The target is a histidine kinase/HSP90-like ATPase domain-containing protein from Streptomyces.

Target sequence: MLLRTEFDAGGLPLLRSLVEEVGLRTGLAGAVRGALVQAVAEIAADAVEHGSGAGTVGIRSLDGALCCEVTEHGPGATAERSAGLGPRLAEALVTAPGAGGGRVRVHGTARGTSTTLSVPLPASATAPPATAPPAR

Starting nanobody, numbered sequentially along the chain: EVQLVESGGGLVKPGGSLRLSCAASGFTVSDAVMAWFRQAPGKEREFVSAIGVSGSTRYADSVKGRFTISRDNAKNSLYLQMNSLRAEDTAVYYCAAYFVSAIRPGKKYWGQGTLVTVSS

A model of the two together, with the target as the first chain:
């Protein structure tokens, strides 16, 4: 578990900073990192506006992917929750060209809505474009 | 061991300025997401400002344009410059550090707080 934190309307700016930090520490390219931060922000804002006003974000690394779960308690706790645009906007962001080929899935539960995002993590290291000369 | 110690609180008149400091030990401030929170009497603790590892800053709407967060790596310290202070800014201010790593996953640390009173 890289991050587990609660959020509400007042805490959305902090949540963006924390998700950005996860992206930096896991080596996401800037475009993928930006898409992830905005996607989580859209889902969290949707939970604030259309859910109970609060939720939890959990982020972990699993099988070469960064997996984010946004959990909320709200009245639309079915698989066909249609009230907000947040998950659709998040999917557009992480599936866009250059955003790494991510996924978004919405899952309703008896206690609320869970939205999961995943984006591929880079291989162990990204070689910089400028390298130390191997020979002179 | 992570420790955070806030200082610089005090009594100030409306329209005045104050600079809060948070001395960190047990880690380097540029390696964590650093934040300020505050708690007014009878209210819940609320977010004020954060600075990320990259140096990007974020502010609560109520303090934008009046407060500035910064850090000094040489002194291993976090600062909050508070200008144009109002009575509503009266609160205990807390420094916080959030770590994002496989070694310290999701850990957050709090200081003990410093009181700011804005009164005529």
């Amino acid at each position: 578990m890289l991050l587990r934190t609660e959020f509400d309307a007042g805490g959305l700016p902090l949540l963006r900073s924390l998700v950005e930090e996860v992206g930096l520490r896991t080596g996401l390219a800037g475009a993928v990192r930006g898409a992830l931060v905005q996607a989580v922000a859209e889902i969290a804002a949707d939970a604030v506006e259309h859910g109970s006003g609060a939720g939890t974000v959990g982020i972990r690394s699993l099988d070469g992917a960064l997996c984010c779960e946004v959990t909320e308690h709200g009245p639309g706790a079915t698989a066909e929750r249609s009230a907000g645009l947040g998950p659709r906007l998040a999917e557009a962001l992480v599936t866009a060209p250059g955003a790494g080929g991510g996924r978004v899935r919405v899952h309703g539960t008896a206690r609320g809505t869970s939205t999961t995002l995943s984006v591929p993590l880079p291989a162990s290291a990204t070689a910089p474009p400028a390298t130390a000369p191997p020979a002179r | 061991e992570v420790q955070l110690v806030e200082s610089g609180g005090g009594l100030v008149k409306p329209g005045g300025s104050l600079r809060l400091s948070c001395a960190a030990s047990g880690f380097t401030v540029s390696d964590a997401v650093m934040a300020w929170f505050r708690q007014a009497p009878g209210k819940e603790r609320e977010f004020v400002s954060a600075i990320g590892v990259s140096g990007s800053t974020r502010y609560a709407d109520s303090v934008k344009g009046r407060f500035t967060i910064s850090r000094d790596n040489a002194k291993n310290s976090l600062y909050l410059q508070m200008n144009s202070l109002r009575a509503e800014d009266t609160a205990v201010y807390y420094c916080a550090a959030y770590f994002v790593s496989a070694i310290r996953p999701g850990k957050k640390y709090w200081g003990q707080g410093t009181l700011v009173t804005v009164s005529s």

All structures here are predicted, and each effect comes from comparing computed interfaces, not from measurement.

## Round 1: Phe99Leu

Bearing Phe99Leu in CDR3, the binder is predicted to bind the target far more strongly, and this variant becomes the working design. Neither side chain makes lasting contact with the target. Elsewhere, binder Ala102 now rests against target Arg25 and Thr26, and binder Phe47 against target Gly11. Binder Ser56 loses its hydrogen bond to target Glu20, and binder Arg58 its packing against target Ser17. The benefit seems indirect, perhaps because the smaller leucine lets CDR3 settle differently.

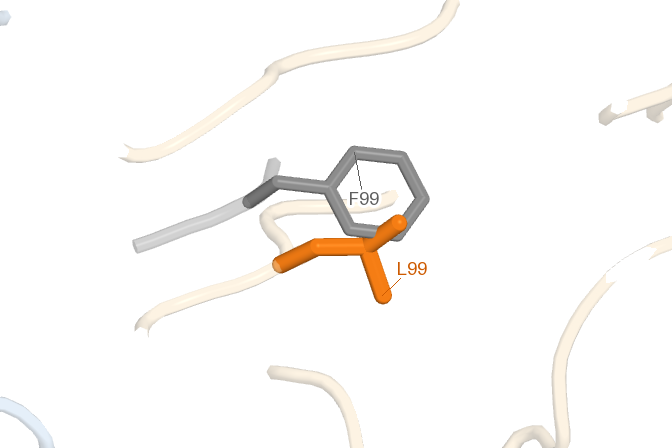
Phe99Leu, with the old side chain gray and the new one orange; target residues, blue in close-ups, are too distant to appear here. Each close-up shows one of several predicted models, with close polar atoms joined by dashes; the text goes by what most predictions agree on, which may be fewer bonds.

## Round 2: Gly106Ala

Of the working design and its Gly106Ala variant, the better predicted binder is the variant, which is carried forward. This CDR3 position keeps its main-chain hydrogen bond with target Leu2, while binder Phe47 loses contact with target Gly11. The contacts do not explain the gain, though alanine may stiffen the loop.

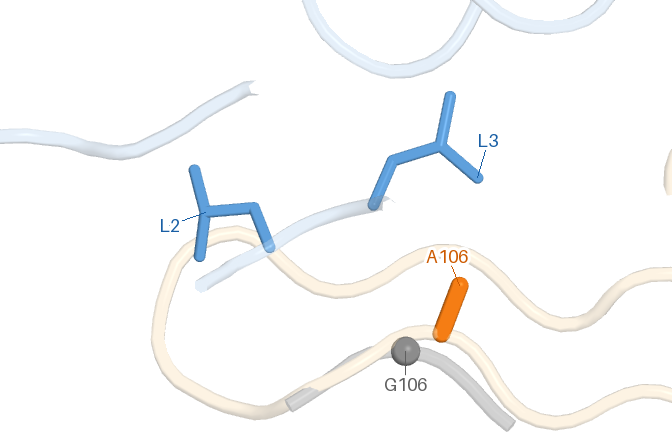
Gly106Ala beside target Leu2 and Leu3.

## Round 3: Ala50His and Arg58Glu

After Ala50His and Arg58Glu in CDR2, the binder is expected to hold the target far more loosely than the working design does, and both are dropped. Where alanine only grazed the target, histidine presses against its Pro13, Leu14 and Ser17, hydrogen bonding to the serine. Binder residue 58 keeps target Pro13 but loses its packing with Arg16, hydrogen bond to Ser17 and salt bridge with Glu20. Crowding by histidine or repulsion between the glutamates could be responsible, and the pair does not separate them.

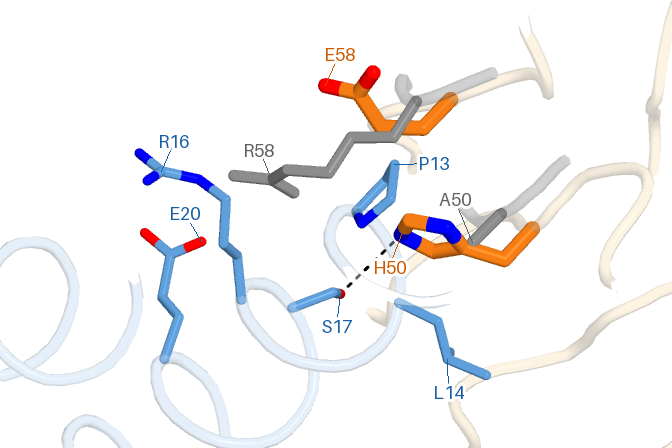
Ala50His and Arg58Glu with target Pro13, Leu14, Arg16, Ser17 and Glu20.

## Round 4: Val33Met and Ala102Asp

The mutations are Val33Met in CDR1 and Ala102Asp in CDR3, and the predicted hold is far looser, so neither is kept. In the working design, the valine lies against target Ser17, Leu18 and Glu21, and the alanine against target Arg25 and Thr26. The variant cannot be placed reliably on the target, so it is only conjecture that methionine is too long or aspartate too costly to bury.

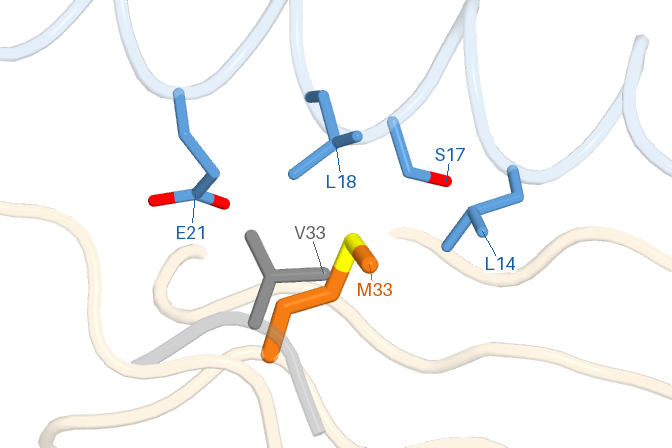
Val33Met with target Leu14, Ser17, Leu18 and Glu21.

## Round 5: Pro105Phe

With Pro105Phe in CDR3, modelled binding is far weaker, and proline stays. Proline only brushes target Met1 and Leu2, and phenylalanine only Met1. The neighbours suffer more: binder Val100 and Ala106 lose their backbone hydrogen bonds to target Arg25 and Leu2, respectively, and binder Ala102 leaves Arg25. Binder Arg58 does regain packing against target Ser17. Proline's rigid ring probably supports the shape of the whole loop.

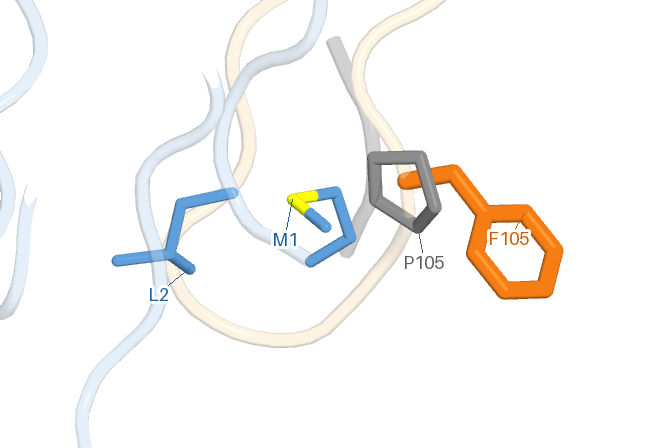
Pro105Phe near target Met1 and Leu2.

## Round 6: Val53Ser and Val100Ile

Between the working design and the variant with Val53Ser and Val100Ile, the prediction favors the variant, and both mutations are adopted. In CDR2, serine replaces valine's packing against target Glu21 with side-chain and backbone hydrogen bonds, a natural match for a carboxylate. In CDR3, the larger isoleucine keeps target Glu21 and Val22 and also reaches Leu18. Target Arg25 loses its hydrogen bond from that position and its contact with binder Ala102. Either mutation, or both, could supply the gain.

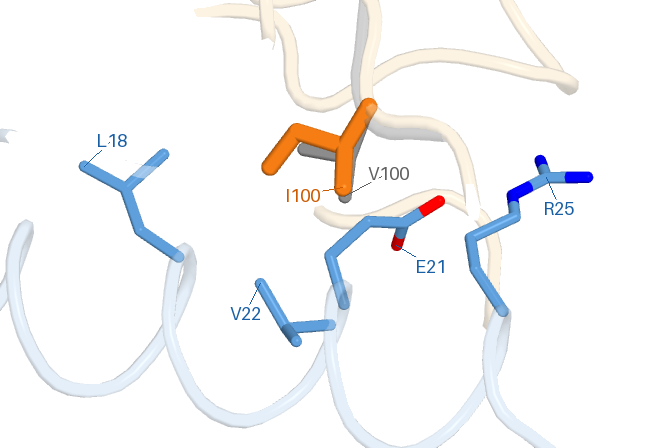
Val100Ile with target Leu18, Glu21, Val22 and Arg25.

## Round 7: Tyr98Phe

After Tyr98Phe in CDR3, the binder is predicted to hold on about as tightly as the working design, which keeps tyrosine. Both rings lie against target Leu14 and Leu18, suggesting that the hydroxyl adds little on this nonpolar patch.

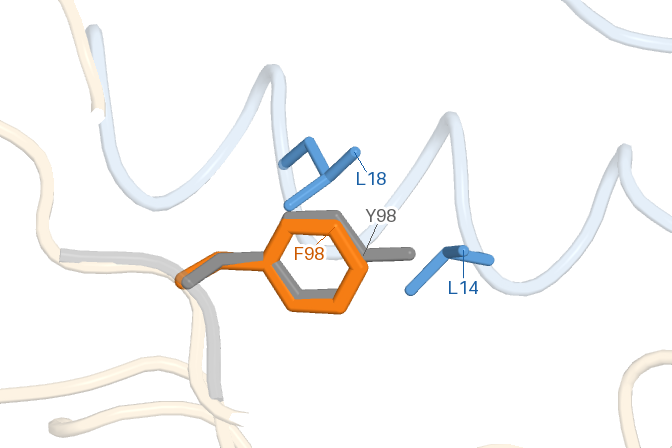
Tyr98Phe with target Leu14 and Leu18.

## Round 8: Ile100Phe

The mutation is Ile100Phe, and the computed hold is essentially unchanged, so isoleucine remains. The ring keeps target Glu21 and Val22 and trades Leu18 for Arg25, while the backbone hydrogen bonds to target Thr131. Binder Asp31, Leu99 and Pro105 pick up target Ala132, Thr131 and Met1, respectively, and binder Ala102 loses target Thr26. Contacts with the target's proline-rich tail may be worth little because it is probably flexible.

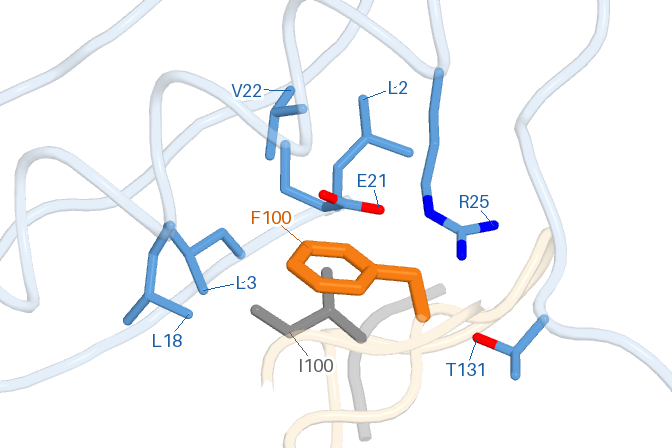
Ile100Phe with target residues including Leu18, Glu21, Val22, Arg25 and Thr131.

## Round 9: Ser56Asn

Carrying Ser56Asn in CDR2, the binder has about the same predicted affinity, and serine is retained. Asparagine turns a glancing contact with target Glu20 into a hydrogen bond, which may merely replace bonds to water.

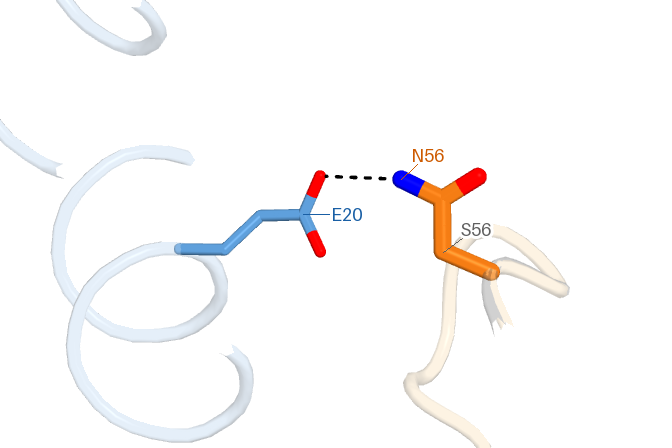
Ser56Asn beside target Glu20.

## Round 10: Ala106Val

Of the working design and the Ala106Val variant, neither is predicted to bind better, so alanine stays. Both side chains sit against target Leu3, but valine lacks the main-chain hydrogen bond with target Leu2. Its extra nonpolar surface may offset that loss.

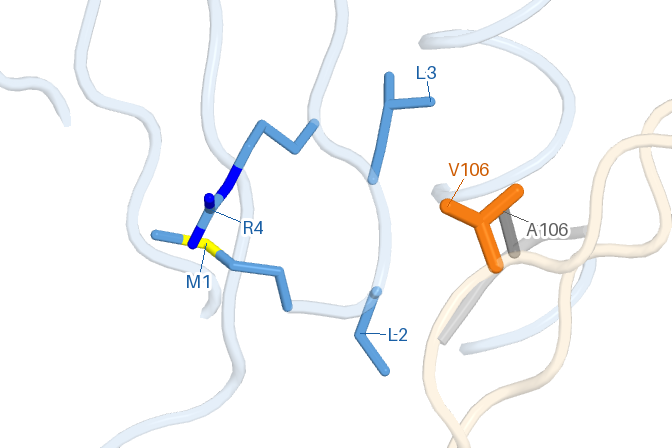
Ala106Val with target Met1, Leu2, Leu3 and Arg4.

## Round 11: Ala35Gly

After Ala35Gly in CDR1, the modelled grip is about as tight as the working design's, and the mutation is set aside. Alanine only skims target Leu14 and glycine has no persistent contact, so the methyl group appears to contribute little.

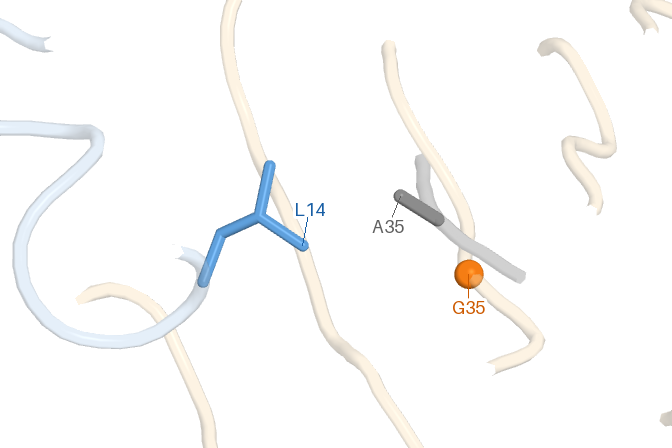
Ala35Gly near target Leu14.

## Round 12: Arg58Asn and Ile103Asp

The mutations are Arg58Asn in CDR2 and Ile103Asp in CDR3, and the expected hold is neither tighter nor looser, so neither is adopted. Asparagine preserves the packing with target Pro13 and hydrogen bond to Ser17, but gives up Arg16 and the Glu20 salt bridge. Binder residue 103 hardly meets target Leu2 in either form. Unless the mutations offset each other, the salt bridge is dispensable, which points to the histidine or the reversed charge as the trouble in round 3.

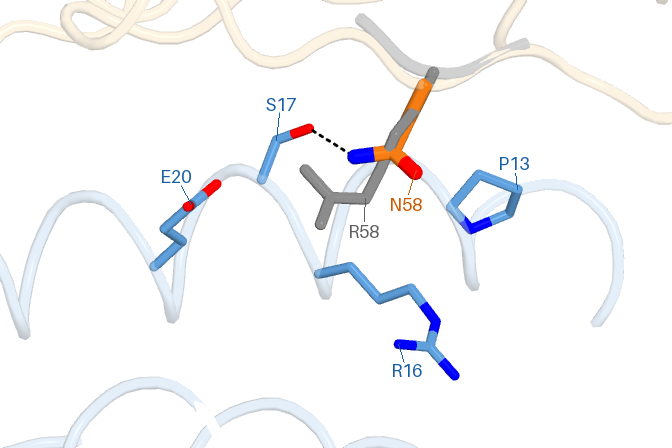
Arg58Asn with target Pro13, Arg16, Ser17 and Glu20.

## Round 13: Ile100His

Bearing Ile100His, the binder is predicted to bind less strongly, and isoleucine is kept. Histidine still covers target Leu18, Glu21 and Val22, adding Arg25 and a hydrogen bond to the Leu18 backbone. Binder Ala102 loses target Thr26, but that also happens with phenylalanine at no net cost. A likelier cause is the penalty for burying a polar ring against leucine and valine.

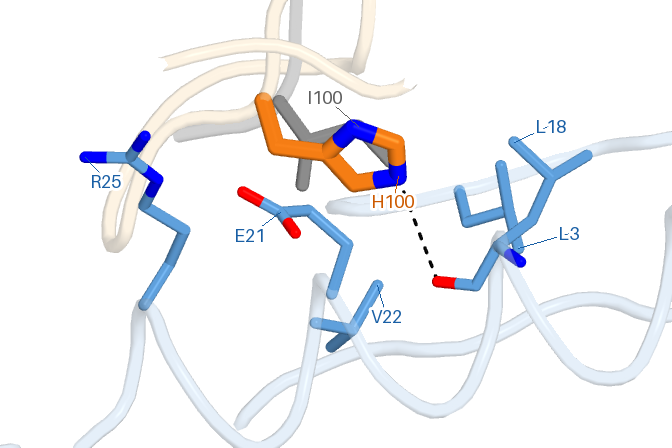
Ile100His with target Leu3, Leu18, Glu21, Val22 and Arg25.

## Round 14: Tyr59Phe

Between the working design and the Tyr59Phe variant, predicted binding favors neither, and tyrosine remains. Either ring at this CDR2 position makes only marginal contact with target Pro13, so the hydroxyl probably has little role at the interface.

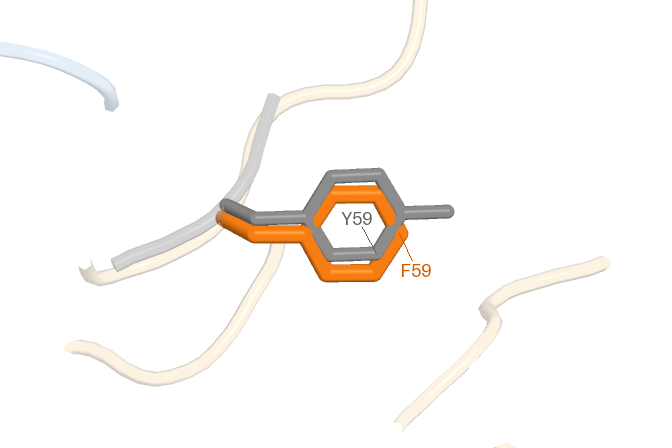
Tyr59Phe, with no target residue near enough to be drawn.

## Round 15: Ala102Pro and Arg104Gly

After Ala102Pro and Arg104Gly in CDR3, the binder is expected to hold about as tightly as the working design, which stays unchanged. Proline keeps target Thr26, and both it and binder Ile100 gain contact with target Arg25. Binder residue 104 remains at the fringe of target Met1 and Leu2. The added packing may be minor, or offset by glycine's flexibility.

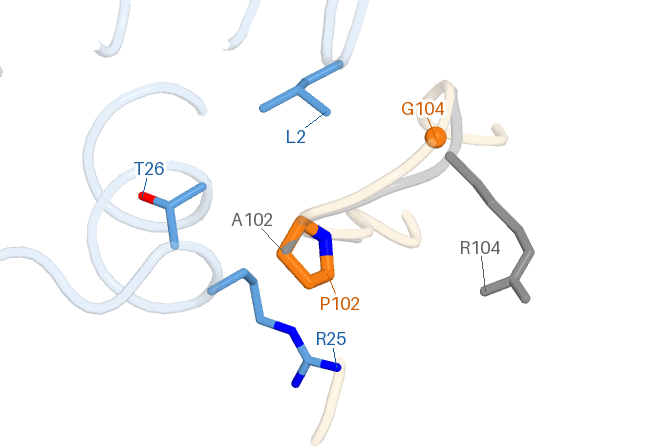
Ala102Pro and Arg104Gly with target Leu2, Arg25 and Thr26.

## What the predictions favor

The best design overall carries Val53Ser, Phe99Leu, Val100Ile and Gly106Ala. It is predicted to bind far better than the start, with a confidently modelled interface.

Final sequence: EVQLVESGGGLVKPGGSLRLSCAASGFTVSDAVMAWFRQAPGKEREFVSAIGSSGSTRYADSVKGRFTISRDNAKNSLYLQMNSLRAEDTAVYYCAAYLISAIRPAKKYWGQGTLVTVSS

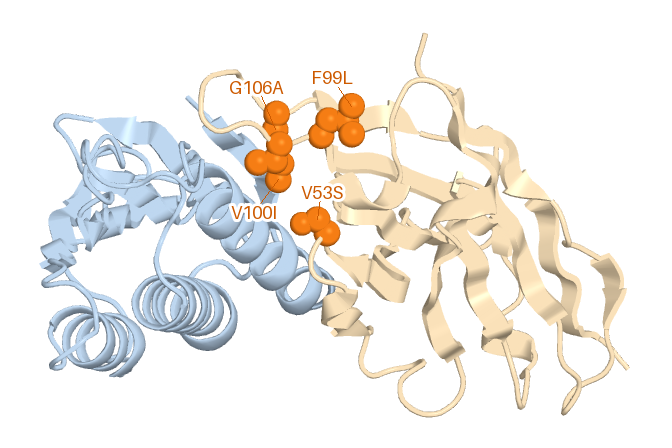
The final complex, with the target pale blue, the binder pale orange and side chains that differ from the start as orange spheres.

The predictions favor nonpolar cover for the target's helical Pro13, Leu14, Leu18 and Val22, supplied by binder Val33, Tyr98 and Ile100 and framework Phe37 and Phe47. Phenylalanine serves about equally at 98 or 100. Polar partners surround this patch: binder Ser53 meets target Glu21, the backbone of binder Asp31 meets target Arg25, and binder Arg58 meets target Ser17 and Glu20, though asparagine may suffice there. In CDR3, the preference is for leucine at 99, proline at 105 and alanine or valine at 106, beside target Leu3.

The changes to avoid in the binder are histidine at 100, phenylalanine at 105, and the pairs Ala50His with Arg58Glu and Val33Met with Ala102Asp, whose members are untested alone. Extra contacts at the rim or with the target's tail bring no clear predicted gain.